A phenylalanine on one of the target's helices lies among several of the nanobody's side chains, close to a pocket lined with tryptophans. The target is an SRPBCC domain-containing protein from Ornithinimicrobiaceae. All structures and binding outcomes described here are computed predictions, with no affinity measurements behind them.

Target sequence: MPVAAPPGGPIVTTNHTPVDDFTELVVHQQVAAPIADVWAAWTTVEGLVRWWWPHWPDTIYEMEAISGGRWSARSEEGQTGVEGEVVSVDEPHVLELTWRWDSEDSEDAVRVELAEIDGGTSVTVRHRTPSSGQDDYRQGWEFVLGNLQAALEAEAGAEAAT

Starting nanobody: EVQLAESGGGLVEPGGSLRLSCAASGRTISGLVMGWGRQAPGKQRELVATIYVNGITKYVDSVKGRFTISRDNAKNTVYLQMNSLKPEDTAVYYCNAVLPGRRFTVEDSWGQGTQVTVSS

Predicted starting complex, target first:
């Protein structure tokens, strides 16, 4: 005889049943710049302005790089916005964020890892998201990280030339 | 939406030079990442030169030092100066624009291409 639903069983099972698949996307980028400069590019509004969405110059940024702080990027021209909470900060190596698009209910997790390497900084982005849309995130991260590399290496080149 | 029209291809001897132009219309290219790709017969298209919003350029190793990408935002035009051309540079060359969209999407837009033939 199958066991009838015990008094506590249905509550526990409904609360423990996940309904979404999650995957982790990992994207790597090397930047020929000191780790402190790469860290500042991620953790300040002045940094983000240079590389996140330069194609939408109207973008408003928030970045409180402390545990419990807020971050966001929002553009009226792009009709898009993303926001979240800074979960943890281990300067200059780790920034952990939550991530939610304005029009969506799902919340992603993003971990940025910086490490010194010969000639610069290694950037690793780990983005945990529901499985749908993963190809868009890879393309998006590759795009903005390319902007990051270009912006910081231009500053290094300009300083060397003076 | 952006339309890209390449010109300046042709037949050239090894060691020669060509300058390709890409006229953009439909939107301004200031604020876009622009580039040039090429596709030789039987090969996949490869991006060979990129120019970023702040004017920084990047090249694949096989063209570094010989090719120069540049942009003129006032004319809405991108250029590729190709010097010291080699037979292995023979390909259809395509202008590229990277168009970011909503939700972190990225779309490449490509022109129709212009043939470059280095005979030898």
């Amino acid at each position: 005889m199958p066991v009838a639903a015990p008094p506590g069983g249905p509550i526990v099972t409904t609360n423990h049943t996940p309904v979404d698949d999650f995957t982790e996307l990992v994207v790597h980028q090397q930047v020929a710049a000191p780790i402190a400069d790469v860290w500042a590019a991620w953790t300040t509004v002045e940094g983000l302005v240079r590389w996140w969405w330069p194609h939408w110059p109207d973008t408003i940024y928030e970045m409180e790089a402390i545990s419990g702080g807020r971050w966001s990027a929002r553009s009226e021209e792009g009709q898009t916005g993303v926001e979240g909470e800074v979960v943890s900060v281990d300067e200059p190596h780790v920034l952990e964020l939550t991530w939610r698009w304005d029009s969506e209910d799902s919340e992603d997790a993003v971990r940025v890892e910086l490490a010194e390497i010969d000639g610069g900084t290694s950037v690793t982005v780990r983005h945990r998201t529901p499985s749908s849309g993963q190809d868009d995130y890879r393309q998006g991260w590759e795009f903005v990280l390319g902007n990051l590399q270009a912006a910081l290496e231009a500053e290094a080149g300009a300083e060397a030339a003076t | 939406e952006v339309q890209l029209a390449e010109s300046g291809g042709g037949l050239v001897e090894p060691g020669g030079s060509l300058r390709l132009s890409c006229a953009a219309s439909g939107r301004t290219i200031s604020g876009l990442v622009m580039g040039w790709g090429r596709q030789a017969p039987g090969k996949q298209r490869e991006l060979v030169a990129t120019i970023y919003v702040n004017g920084i350029t990047k090249y694949v190793d096989s063209v570094k030092g010989r090719f120069t990408i540049s942009r003129d935002n006032a004319k809405n035009t991108v250029y590729l100066q190709m010097n010291s051309l080699k037979p292995e540079d023979t390909a259809v060359y395509y202008c590229n624009a990277v168009l970011p969209g909503r939700r972190f999407t990225v779309e490449d837009s490509w022109g129709q291409g212009t043939q470059v033939t280095v005979s030898s």

Numbering runs sequentially along each chain, without an antibody scheme. The helical phenylalanine is the target's Phe143, touched by the binder's Val33, Val98, Pro100 and Val106. The binder's Phe104, in CDR3, occupies the pocket, formed by target residues Trp52, Trp99, Trp101, Tyr137, Gly140, Trp141 and Val144. Every swap is made in the binder, and each mutant is built on and compared with the reference, the best design so far, initially the starting nanobody.

With Val98Tyr/Pro100Trp, computed binding goes down. Both original CDR3 residues rest against the target's Phe143, and Pro100 also meets its His55. The mutant has no reliable pose, so its contacts are unknown, but two large rings may crowd a surface that compact side chains fitted. The reference is unchanged.

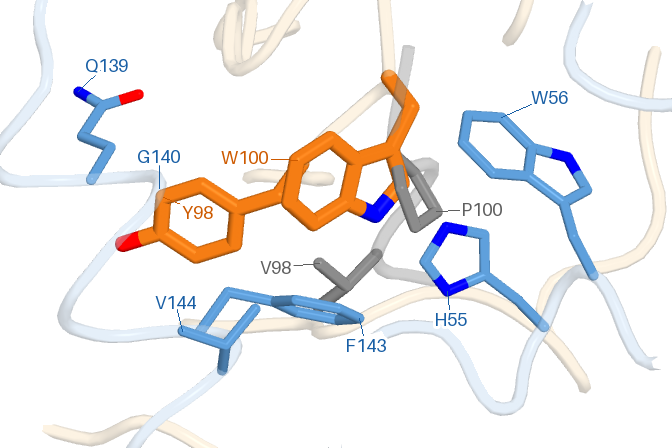
Pro100Trp and Val98Tyr near the target's His55 and Phe143, with old side chains in gray, new ones in orange and target residues in blue. In every panel, a dashed line is a polar contact in that particular model; only those that persist from model to model count as bonds in the text.

Val53Tyr/Gly101Phe/Phe104Lys is disfavored by the calculation and set aside. The binder's Val53 and Gly101 only graze the target's Pro54 and Trp56, whereas Phe104 is surrounded by the pocket. No dependable pose emerges. Putting a charged lysine among aromatic walls is the likeliest cost, though the added rings could contribute.

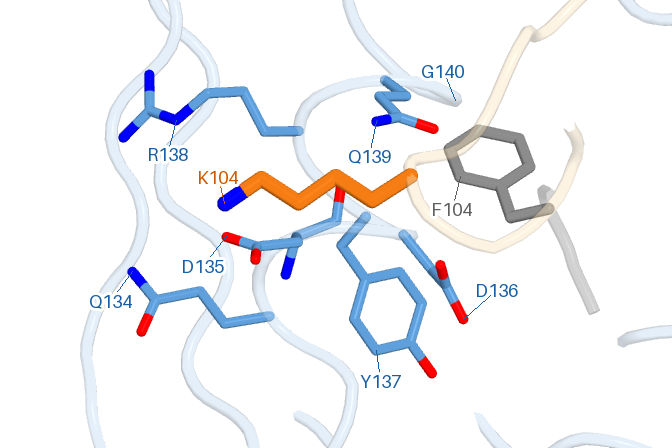
Phe104Lys, laid onto the reference pose, near the target's Asp136, Tyr137 and Gly140.

Val33Trp/Phe104Thr is computed to be strongly unfavorable, and the model cannot place it with confidence. In CDR1, a bulky indole replaces the valine touching the target's Phe143. In CDR3, a small polar threonine probably cannot cover the pocket surface that the phenyl ring did. Neither swap is kept.

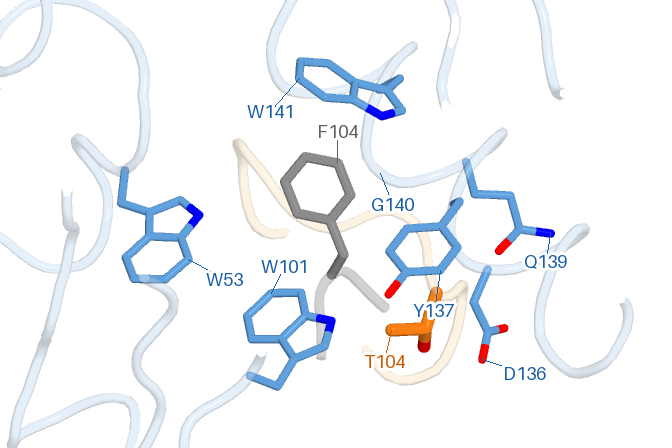
Phe104Thr, superimposed on the reference pose, with the target's Trp101, Tyr137 and Trp141.

For Tyr52His/Pro100Lys/Phe104Val, predicted affinity decreases sharply. The binder's Tyr52, in CDR2, normally lies against the target's Gly146 and Ala150, where small residues leave room for a ring on the helix. The mutant shrinks that ring, brings a charge beside the target's Phe143 and shortens the pocket residue. Its pose is uncertain, and the reference stands.

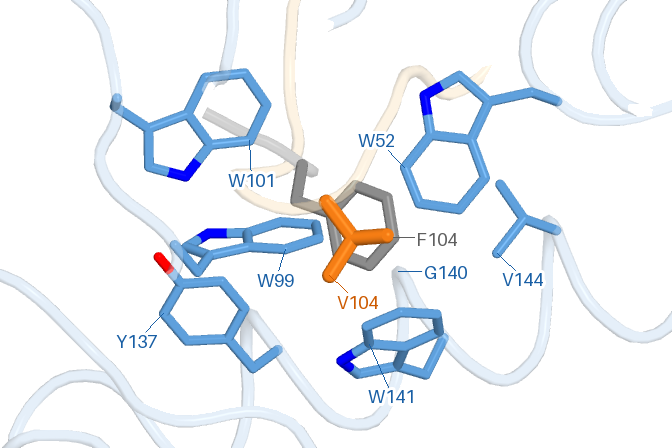
Phe104Val among the target's Trp52, Trp99, Trp101 and Trp141.

Arg103Tyr/Phe104Trp lowers computed binding and is dropped. The binder's Arg103 lies on the target's Trp101 and forms a salt bridge with its Glu104, a charge pairing tyrosine cannot make. Tryptophan keeps position 104 aromatic but may be too large for the pocket. Without a trustworthy pose, both explanations remain guesses.

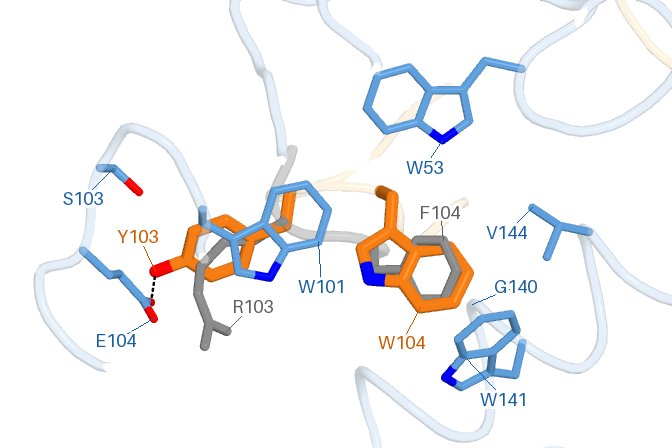
Phe104Trp and Arg103Tyr beside the target's Trp101, Glu104 and Trp141.

Under Gly31Thr/Tyr52Trp/Phe104Val, the modelled interface deteriorates badly, leaving no settled pose. The binder's Gly31 only brushes the target's His55, so it has little contact to lose. The other swaps enlarge the ring on the helix and again put valine at the pocket, plausibly too little bulk to fill it. The reference stays.

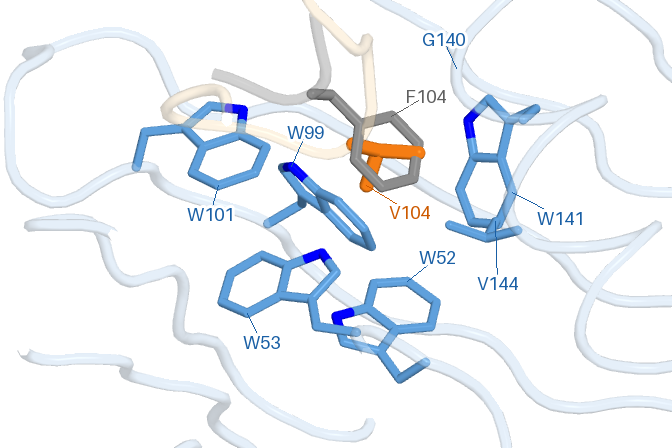
Phe104Val with the target's Trp52, Trp99, Trp141 and Val144.

Pro100Thr/Gly101Asn/Arg103Tyr is computed to be unfavorable even though the binder's Phe104 is intact. The swaps remove the proline against the target's His55 and Phe143, a flexible glycine, and the arginine paired with its Glu104. The loop might change shape as a result, but the pose is too uncertain to tell, and the mutant is discarded.

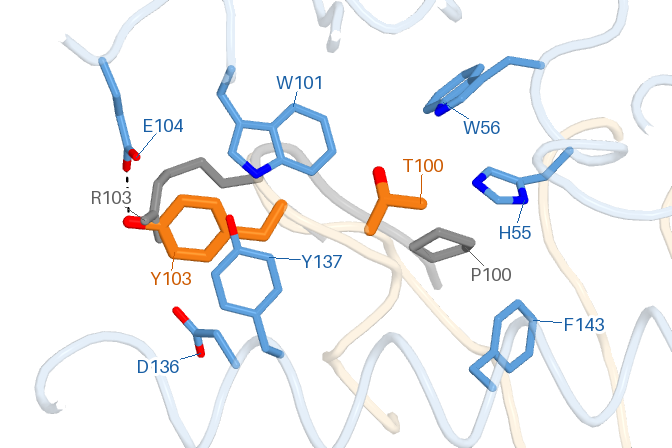
Arg103Tyr and Pro100Thr with the target's His55, Trp101, Glu104 and Phe143.

With Val33Gln/Ile56Gly, predicted affinity increases. The binder's Gln33 retains contact with the target's Phe143 and adds hydrogen bonds to that residue's backbone and to Asn147, which valine's side chain cannot offer. In CDR2, Gly56 gives up isoleucine's packing on the target's Ala150 and Ala154, only skimming the former. The new bonds are the more plausible source of the gain, although neither swap is tested alone. This mutant becomes the reference.

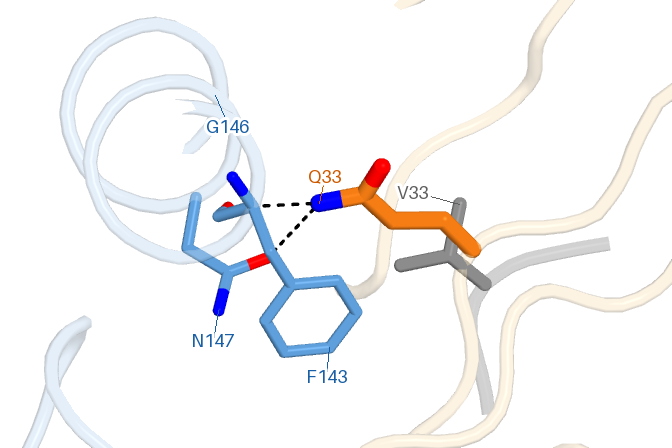
Val33Gln beside the target's Phe143, Gly146 and Asn147.

Tyr52Glu/Lys58Phe/Thr105Ser sends computed binding far down and is not retained. A carboxylate replaces the ring on the target's Gly146 and Ala150, phenylalanine cannot supply Lys58's hydrogen bond to the target's Gln149, and serine trims the side chain touching its Asp136. No firm pose results, but the CDR2 swaps both look poorly matched to their former partners.

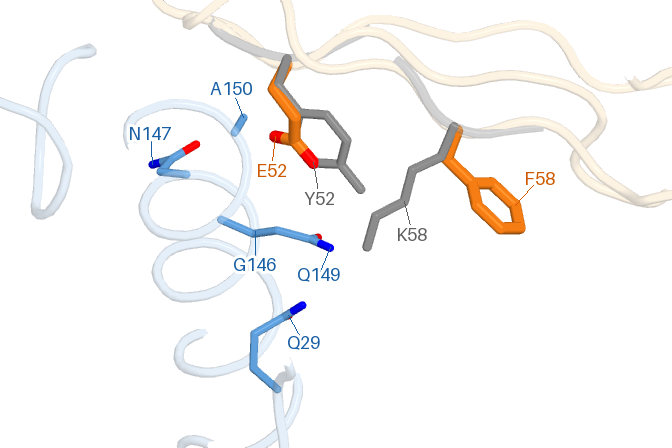
Tyr52Glu and Lys58Phe, laid onto the reference pose, near the target's Gly146, Gln149 and Ala150.

Pro100Leu/Arg103Thr/Asp108Glu is favored by the calculation and becomes the reference. Leu100 still packs against the target's His55 and Phe143 and gains a backbone hydrogen bond to His55. Unlike proline, leucine has a backbone NH and more freedom to turn, which may help. Thr103 keeps contact with the target's Trp101 but loses arginine's salt bridge and a hydrogen bond to its Tyr137, while position 108 makes no lasting contact either way.

Other binder residues adjust too. Val53 settles against the target's His55, Asn54 trades contact with its Ala150 for a bond to the backbone of its Asn147, Gln33 loses its own Asn147 bond, and Val106 leaves the target's Phe143.

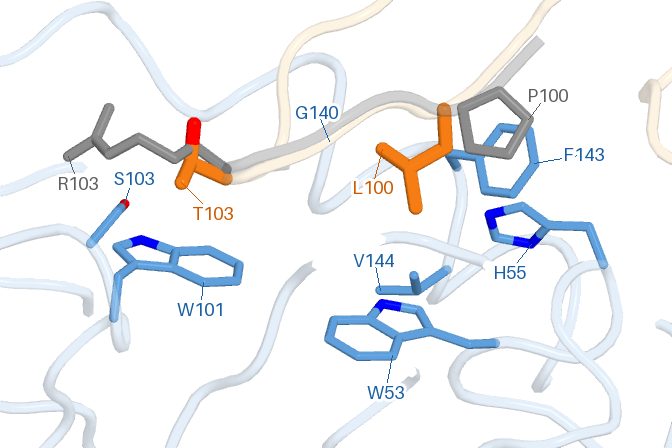
Arg103Thr and Pro100Leu with the target's His55, Trp101 and Phe143.

Tyr52Phe/Leu100Ser is strongly disfavored by the calculation, and no convincing pose remains. One swap removes only a hydroxyl from the ring on the helix. The other removes the nonpolar bulk lying against the target's His55 and Phe143, which seems the larger loss, though the two cannot be separated. The reference holds.

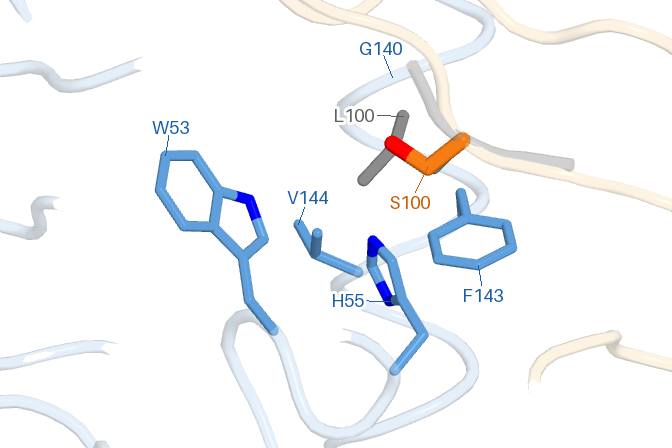
Leu100Ser near the target's His55, Phe143 and Val144.

Gly31Leu/Asn54Tyr/Val106Asp brings a large decrease in predicted affinity. It adds bulk near the target's His55, replaces the asparagine bonded to the backbone of its Asn147, and puts a charge where valine packed on its Gln139. Any of these could be responsible, since the mutant cannot be reliably positioned. None is carried forward.

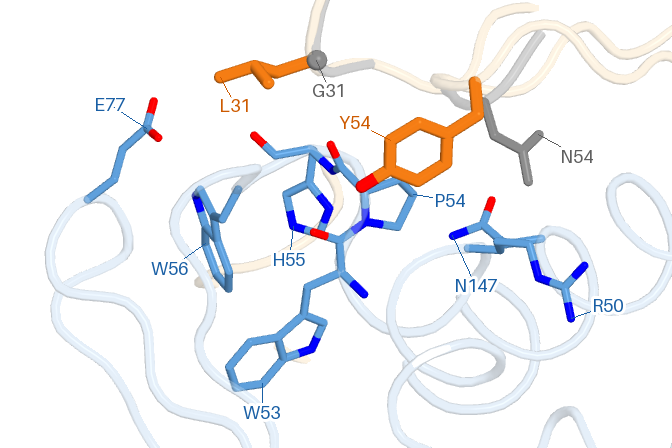
Asn54Tyr and Gly31Leu, overlaid on the reference pose, with the target's Pro54, His55 and Asn147.

With Val98Lys alone, the modelled interface improves. Lysine packs on the target's Phe143 as valine did, presumably through its hydrocarbon stem, and forms no salt bridge. Elsewhere, the binder's Gln33 gains hydrogen bonds to the target's Phe143 backbone and Asn147, and the backbone of Arg102 bonds to the target's Thr80, while Leu100 loses its bond to His55. The gain belongs to this swap, but its mechanism may be indirect. Lys98 enters the reference.

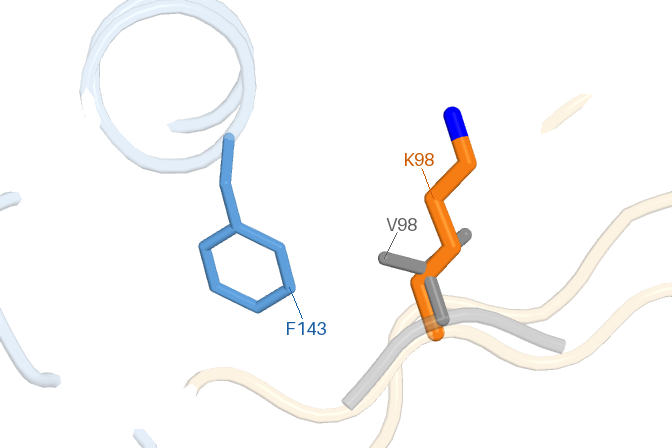
Val98Lys next to the target's Phe143.

Tyr52Val/Arg102Gly/Phe104Met is computed to be highly unfavorable. It removes the ring on the helix, the arginine side chain lying along the target's Gly78, Gln79 and Thr80, and the ring in the pocket. Methionine is hydrophobic but lacks a flat, rigid face, which may matter among tryptophans. The pose is unresolved, and the reference is kept.

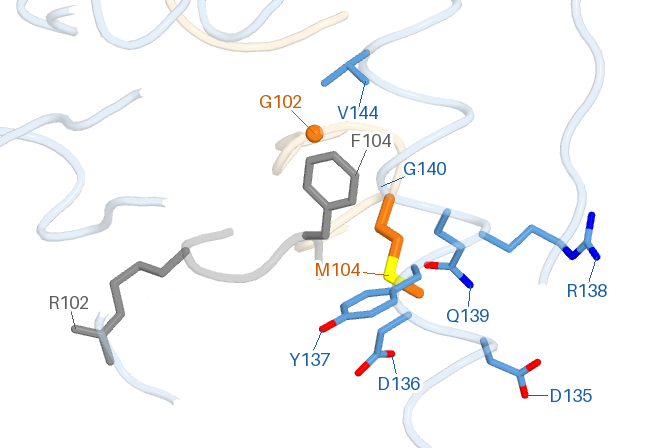
Phe104Met and Arg102Gly, laid onto the reference pose, with the target's Asp136, Tyr137, Gly140 and Val144.

For Lys98Phe/Leu100Val/Arg102Asn, computed binding falls steeply. Phe98 still touches the target's Phe143. Val100 makes the backbone bond to the target's His55 but stops packing against it, a contact the binder's Leu99 picks up. Asn102 keeps only its packing on the target's Thr80, and Gln33 loses its hydrogen bonds. Shorter side chains and lost polar contacts plausibly add up, and the mutant is dropped.

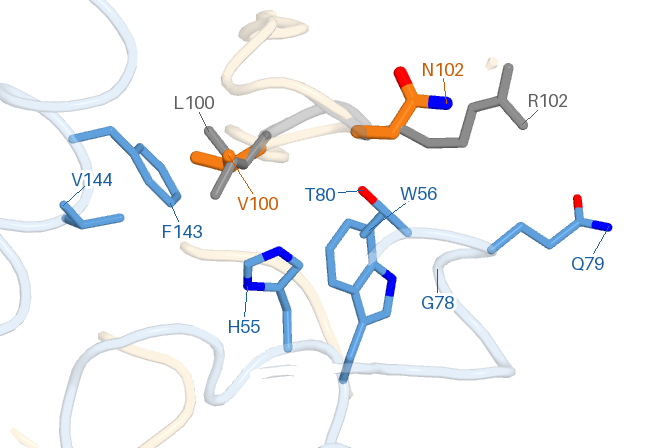
Leu100Val and Arg102Asn with the target's His55, Gln79, Thr80 and Phe143.

Gly31Thr/Gln33Arg/Thr103Arg raises predicted affinity and takes over as the reference. The restored Arg103 again pairs with the target's Glu104 and bonds to its Tyr137 while lying on its Trp101. Arg33 makes the same contacts as glutamine, and Thr31 still only grazes the target's His55. The binder's Leu100 regains its backbone bond as Arg102 loses its own. Arg103 is the clearest candidate for the gain, suggesting that the earlier threonine was carried by its companion swaps.

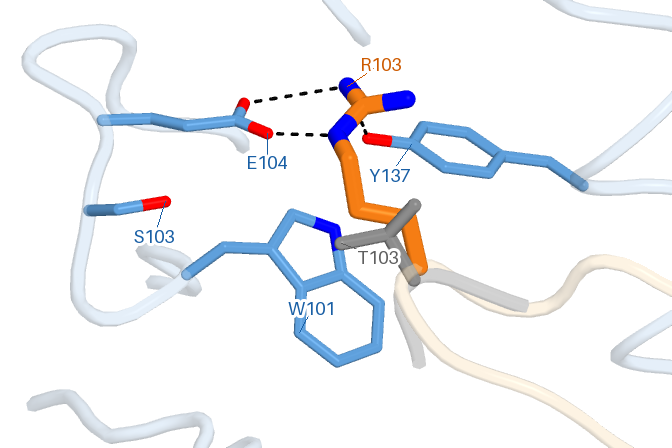
Thr103Arg with the target's Trp101, Glu104 and Tyr137.

With Phe104Val/Thr105Lys, the modelled interface deteriorates greatly. Valine touches the target's Trp101, Asp136, Tyr137 and Gly140, but misses its Trp52, Trp99, Trp141 and Val144 and loses the backbone hydrogen bond that Phe104 makes to Gly140. Lys105 finds no steady partner, despite the target's nearby Asp136, and Arg103 loses its bond to Tyr137. An underfilled pocket is the likely explanation, and the reference is unchanged.

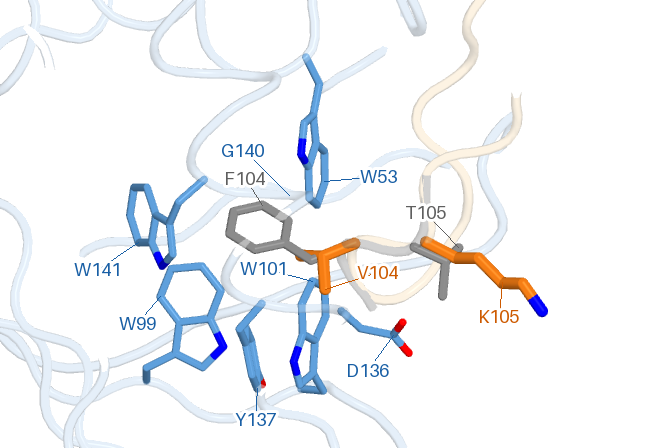
Phe104Val and Thr105Lys with the target's Trp99, Trp101, Asp136 and Trp141.

Val53Lys/Arg103Leu makes computed binding drop a long way, with no credible pose. Lysine brings a charge where valine packed on the target's Pro54 and His55, and leucine cannot reproduce arginine's polar contacts with its Glu104 and Tyr137. Since a design with Thr103 managed without those contacts, their loss may not be the whole cause. Neither swap is adopted.

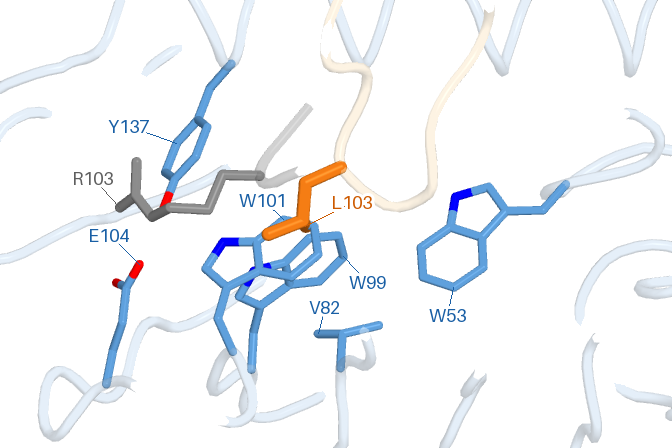
Arg103Leu, superimposed on the reference pose, near the target's Trp101, Glu104 and Tyr137.

The best design overall carries Gly31Thr/Val33Arg/Ile56Gly/Val98Lys/Pro100Leu/Asp108Glu. Its predicted binding is far better than that of the starting nanobody, and its interface is modelled with confidence.

Final nanobody: EVQLAESGGGLVEPGGSLRLSCAASGRTISTLRMGWGRQAPGKQRELVATIYVNGGTKYVDSVKGRFTISRDNAKNTVYLQMNSLKPEDTAVYYCNAKLLGRRFTVEESWGQGTQVTVSS

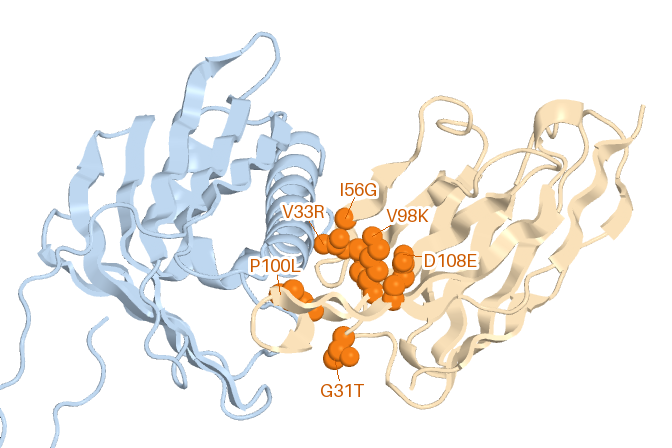
The whole final complex, with the target in pale blue, the binder in pale orange and side chains that differ from the start as orange spheres.

The predictions favor keeping phenylalanine at binder position 104, in the tryptophan-lined pocket, and tyrosine at 52, against the target's Gly146 and Ala150. Every mutant replacing either fares worse, though always with other swaps present. Arginine at 103 suits the target's Trp101, Glu104 and Tyr137, even if it is not indispensable.

Around the target's Phe143, the calculation prefers flexible, nonaromatic side chains: glutamine or arginine at 33 to reach its backbone and Asn147, lysine at 98, and leucine at 100 to span His55 and Phe143. The binder's Val53, Asn54, Lys58, Arg102 and Val106 complete the modelled interface and are best retained, while positions 31, 56 and 108 offer little direct contact in the final design. The predictions argue against large rings at 33, 98 or 100, short or polar replacements for Leu100, and swaps that leave the pocket underfilled or put a charge in it.